Client: I have a nanobody designed against a virion structural protein from an unclassified Caudoviricetes virus. How does it sit?

The target sequence, possibly a single domain, is: MSLAGAILISTTIVSGIYAGGSSETTTKMESIDSCWKAVGAIQDTTAANGTKVKVVRTQAGVVLEYEFDNKNIRREMSCVSM

The starting design is: QVQLVESGGGSVQPGESLRLSCQASGRPIILYDMAWYRQAPGKQRELVARIDMFGRTKYGDSAWGRFTISRDNTRNTVYLQMTSLNVEDTAVYYCNGYIENSWGDGGTEDYWGRGTQVTVSS

A model of the two together, with the target as the first chain:
């Protein structure tokens, strides 16, 4: 059973010598199921090309921690039913 | 710790359908990849279907096209819809919850139910 609509919430925290900020994006999804599949695709794509990605599962969803362009990135993703 | 309890097994005739349920308690199943395995007498346990935490599925050769795994994180339950059953599907079916170690610093978790018997006979 799919609920009508869901929101993918993605919070990105960037740290490093010059960066100390965070941003949040929300993306409207057709369903909660499609939202979780999108999170999985983002996880797979982030790890593509040999990027070392630490994956932490939480009750809210998934946290990805990795290094890109000499910055440490923490990306927290979750899906909320509308 | 997670407890898994299977239900929905029973005796059916060839060609009929059954739906198995796996009720989890202790922790939310959103944390886990889930699977159904089966073991017939004298055979090794084999994968029937798996569904990861994102809802992506994979099926064993014997189940392809006939069985559907699904999960309902709000009810903390995993299902196996079985159709077009035949005598070779007779087995004990086990629910499994696990975390696949993706980066090596988390412990593996692997939980099994006690199983539910499915018997297909004419």

Consultant: Every structure and binding verdict here comes from computation, not experiment. Numbering runs sequentially along each chain. The binder's CDR2 lies against a target helix bearing W36, G40 and D44, while CDR1 meets the target's R57 and the loop after it. CDR3 reaches the target's K54. Each candidate is compared with the reference, the best design so far, and all substitutions are in the binder.

Client: What happens with F54L and W103H together?

Consultant: F54 in CDR2 rests against the target's W36, V39, G40, Q43 and V62, and W103 in CDR3 against its K54. Predicted binding is far weaker, with no reliable pose. Both aromatic side chains are replaced at once, so this candidate cannot separate their effects.

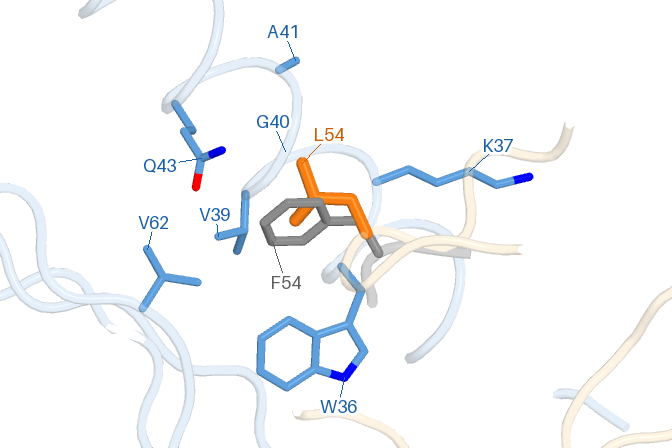
F54L, laid onto the earlier pose near target W36, V39, G40 and Q43, with the old side chain gray, the new one orange and target residues blue. Dashes in these pictures mark polar contacts in a single prediction; only those that persist from model to model count as bonds in the text.

Client: And P28T?

Consultant: P28 in CDR1 touches the target's Q59. The candidate comes out behind in the prediction. Its placement is uncertain, so the contacts offer no explanation.

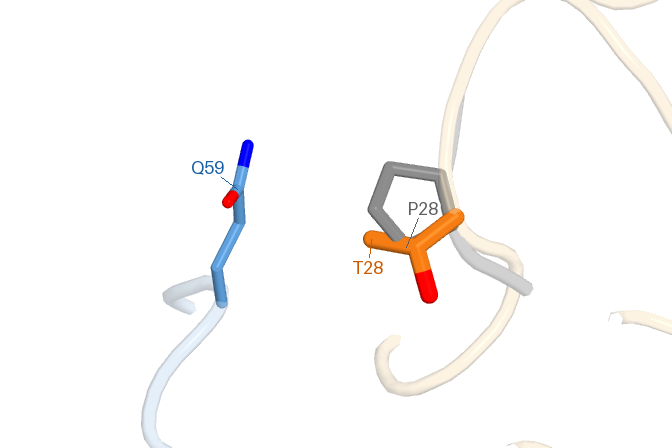
P28T, laid onto the earlier pose beside target Q59.

Client: How about I30V with R56Y?

Consultant: I30 in CDR1 sits against the target's W36 and Q59. R56 in CDR2 lies over the target's G40 and forms a salt bridge with its D44. The predicted effect is negative, and no dependable pose emerges. Valine is shorter and tyrosine has no positive charge, so either could contribute.

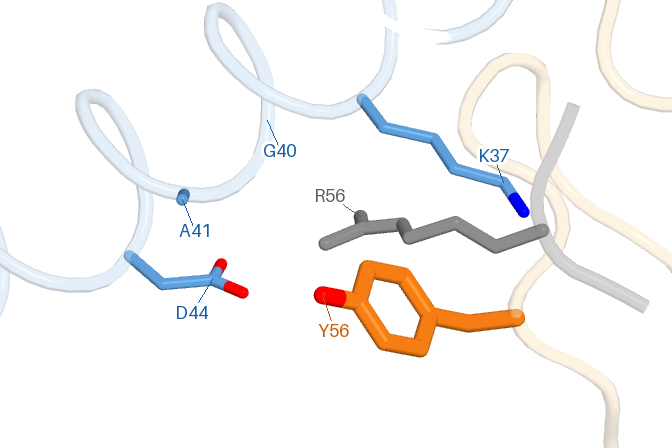
R56Y near target K37, G40, A41 and D44.

Client: What does R56A do alone?

Consultant: It replaces that same arginine, the partner of the target's G40 and D44. This candidate is predicted to bind worse. Its pose is unresolved, but alanine can neither reach nor neutralize D44, which suggests the salt bridge matters.

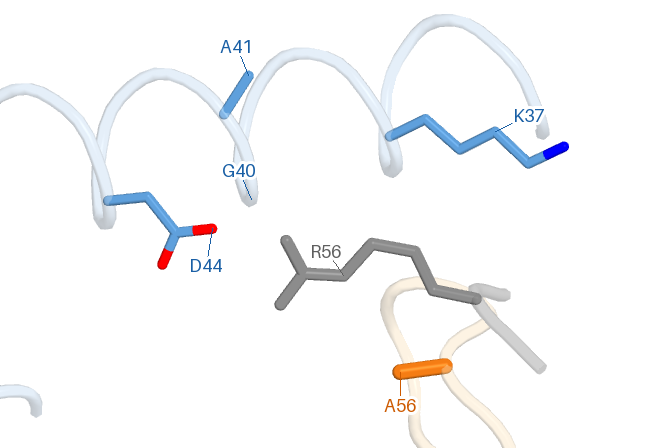
R56A near target K37, G40, A41 and D44.

Client: And I30L?

Consultant: The side chain against the target's W36 and Q59 keeps its size but branches differently. Predicted binding is weaker, without a trustworthy pose. I infer that shape matters here as well as hydrophobicity.

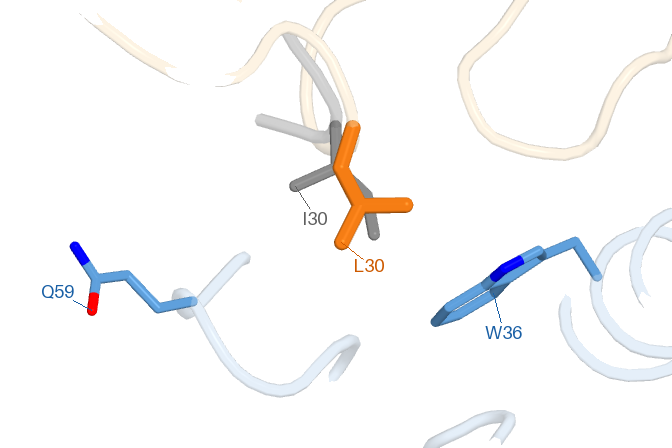
I30L beside target W36 and Q59.

Client: What about I30Y with R56N?

Consultant: These replace the isoleucine on the target's W36 and Q59 and the arginine on its G40 and D44. The pair comes out behind in the prediction and has no settled position. Losing the charge again could be enough, though the bulky tyrosine may also cost something.

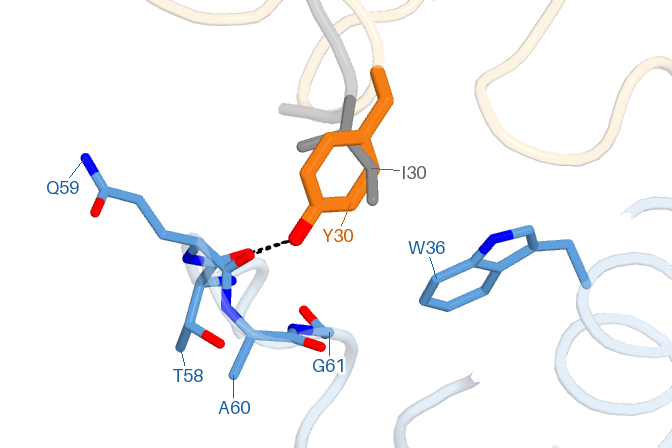
I30Y near target W36 and the loop from T58 to G61.

Client: How does L31F fare?

Consultant: L31 in CDR1 hydrogen-bonds to the target's R57 through its backbone, and also leans on R57 and T58. The predicted effect is negative. With no firm pose, I can only suggest that a ring is too large for this spot.

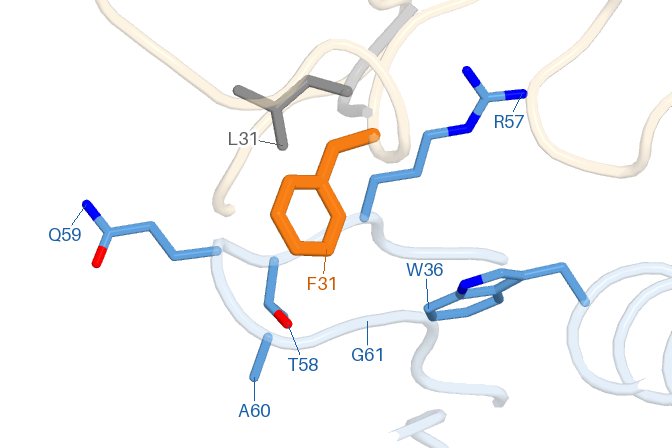
L31F near target R57, T58 and Q59.

Client: And L31Y?

Consultant: This swaps the same leucine, beside the target's R57 and T58, for a ring with a hydroxyl. It is predicted to bind worse, again with uncertain placement. Both aromatics fall short, which is consistent with limited room.

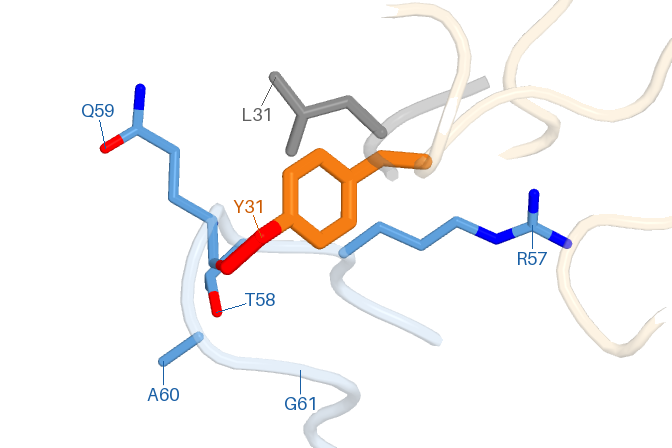
L31Y beside the target stretch from R57 to G61.

Client: What does D105E do?

Consultant: D105 in CDR3 only grazes the target's K54. Predicted binding is essentially unchanged, so the reference stays. The glutamate makes no lasting target contact, and its extra length apparently adds nothing.

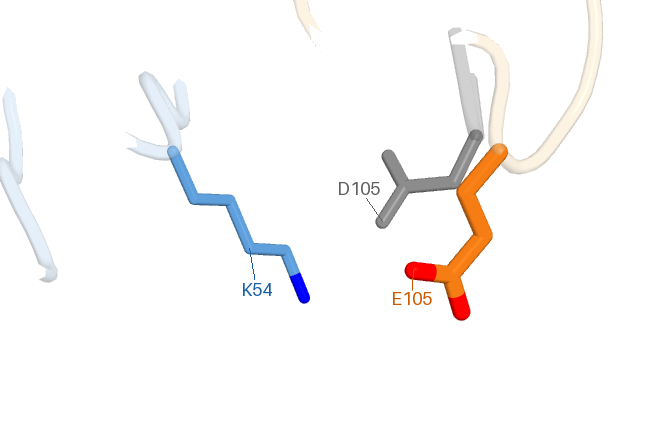
D105E near target K54.

Client: Suppose I30Y is combined with L31G?

Consultant: I30 meets the target's W36 and Q59, and L31 its R57 and T58. The candidate comes out behind in the prediction, with no clear pose. One position gains bulk while its neighbor loses a side chain, and their effects cannot be told apart here.

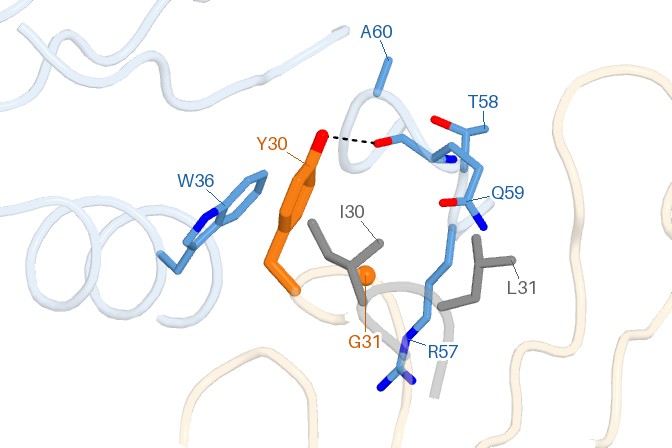
I30Y and L31G near target W36, R57, T58 and Q59.

Client: What about F54L by itself?

Consultant: F54 covers the target's W36, V39, G40, Q43 and V62. The predicted effect is strongly negative, and the binder has no reliable placement. This substitution alone could account for the earlier result with W103H. Glycine leaves a flat opening on a helix, and a broad ring probably covers it better than leucine can.

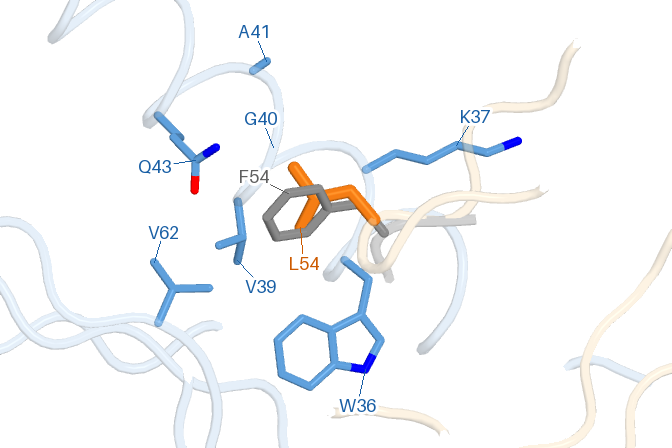
F54L, laid onto the earlier pose near target W36, V39, G40, Q43 and V62.

Client: And Y32D?

Consultant: Y32 in CDR1 just brushes the target's R57. Predicted binding is weaker, and the pose is in doubt. So faint a contact does not explain that, although the tyrosine might help support its own loop.

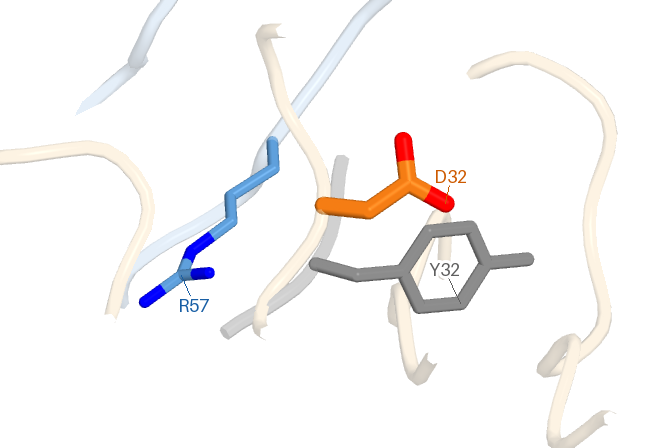
Y32D near target R57.

Client: How do P28S and L31G do together?

Consultant: P28 touches the target's Q59, while L31 lies against its R57 and T58 and bonds to R57 through the backbone. Predicted binding is far stronger, and this becomes the reference. S28 makes a backbone hydrogen bond to Q59, G31 keeps the one to R57, and the binder's M53 gains contact with the target's G61.

Smaller, more flexible residues may let CDR1 settle closer. Neither substitution is tested alone, so the credit belongs to the pair. Threonine at 28 and glycine at 31 alongside I30Y both fall behind, so removing the proline or leucine is no guarantee.

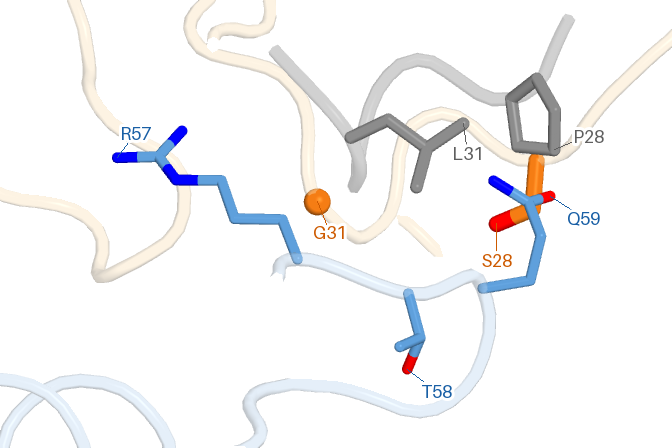
P28S and L31G beside target R57, T58 and Q59.

Client: On that reference, what does I30A do?

Consultant: I30 now nestles against the target's W36, Q59 and A60. The candidate is predicted to bind far worse and lacks a dependable pose. Alanine probably leaves a gap between the target's helix and loop. Together with the leucine result, this points to a close fit for isoleucine.

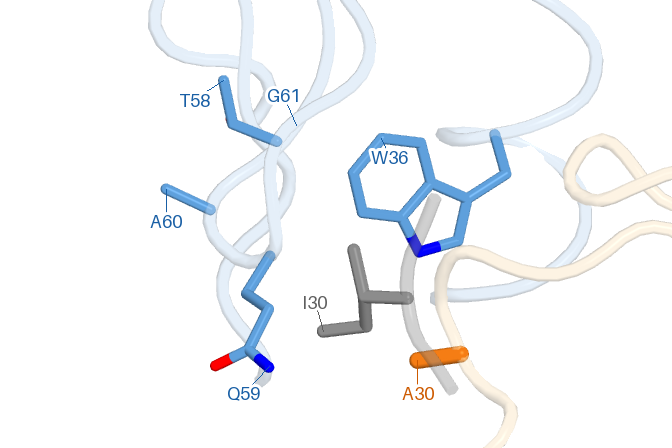
I30A near target W36, Q59 and A60.

Client: And G55Y?

Consultant: G55 in CDR2 has only a glancing contact with the target's K37. The predicted effect is positive, so Y55 joins S28 and G31 in the reference. The tyrosine lies against the target's D33, W36 and K37, while the binder's M53 and F54 lose contact with the target's V62. The added coverage of the helix seems to outweigh that loss, since a ring can rest against both tryptophan and the carbon chain of lysine.

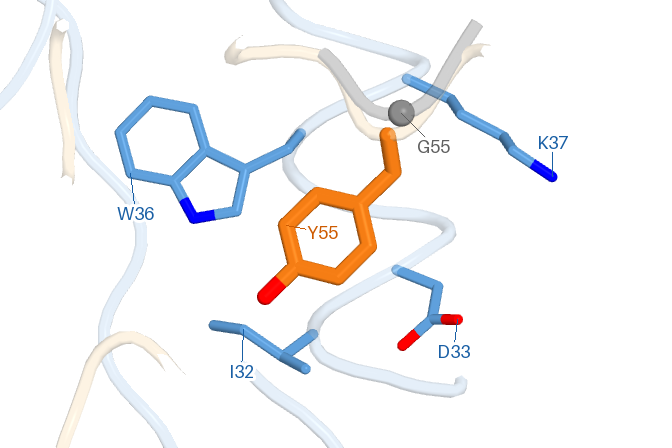
G55Y beside target I32, D33, W36 and K37.

Client: What happens with W103E?

Consultant: W103 rests on the target's K54. The candidate comes out ahead in the prediction and becomes the reference. E103 has no persistent target contact, while the binder's Y55 now also reaches the target's I32. A negative charge in the vicinity of K54 might help, or losing the bulky ring might let the binder shift, but the contacts do not settle the cause.

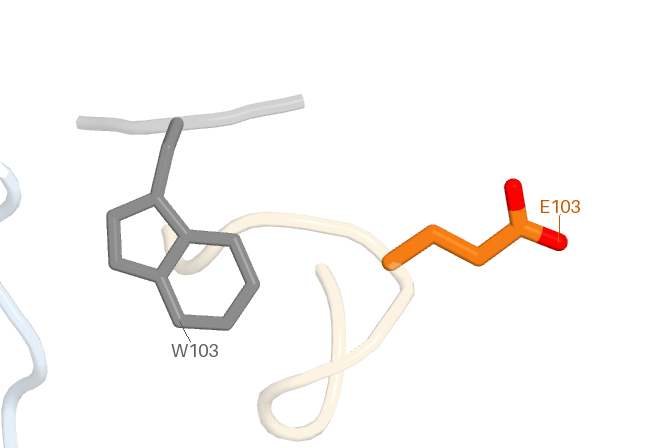
W103E, with the old binder laid onto the new pose and no target residue close enough to be drawn.

Client: Which design is best overall?

Consultant: The one carrying P28S, L31G, G55Y and W103E. It is predicted to bind far better than the start, and its interface is modelled with confidence.

Its sequence is: QVQLVESGGGSVQPGESLRLSCQASGRSIIGYDMAWYRQAPGKQRELVARIDMFYRTKYGDSAWGRFTISRDNTRNTVYLQMTSLNVEDTAVYYCNGYIENSEGDGGTEDYWGRGTQVTVSS

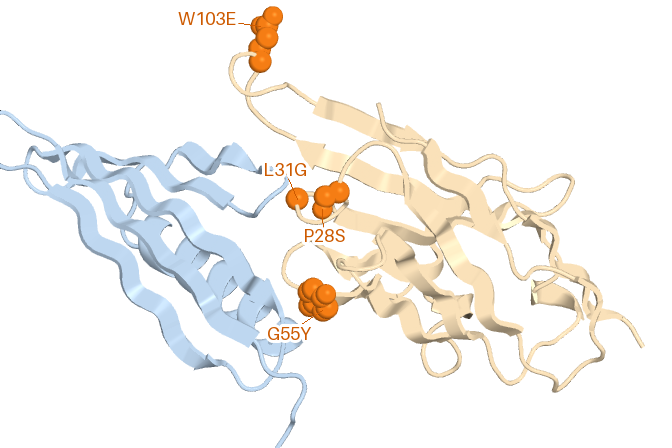
The whole final complex, with the target pale blue, the binder pale orange and side chains that differ from the start as orange spheres.

Client: So what does this target want from a binder?

Consultant: On the target's helix, the predictions favor aromatic rings from CDR2, with F54 over W36, V39, G40 and Q43, and Y55 along I32, D33, W36 and K37. Beside them they favor a long, positive side chain, R56, paired with the target's D44.

In CDR1 they favor isoleucine at 30, fitted between the target's W36, Q59 and A60. They also favor the small S28 and G31 together, with backbone hydrogen bonds to the target's Q59 and R57.

The target's positive residues find acidic partners in the final model: R57 pairs with the binder's D33, and K54 with its D105. The binder's M53, I99 and N101 also surround R57, though these positions and D33 are never varied. At binder position 103, glutamate is preferred to tryptophan even without a steady contact.

The predictions argue against leucine at binder position 54, replacing I30, removing the charge at 56, aromatics at 31, threonine at 28 and aspartate at 32.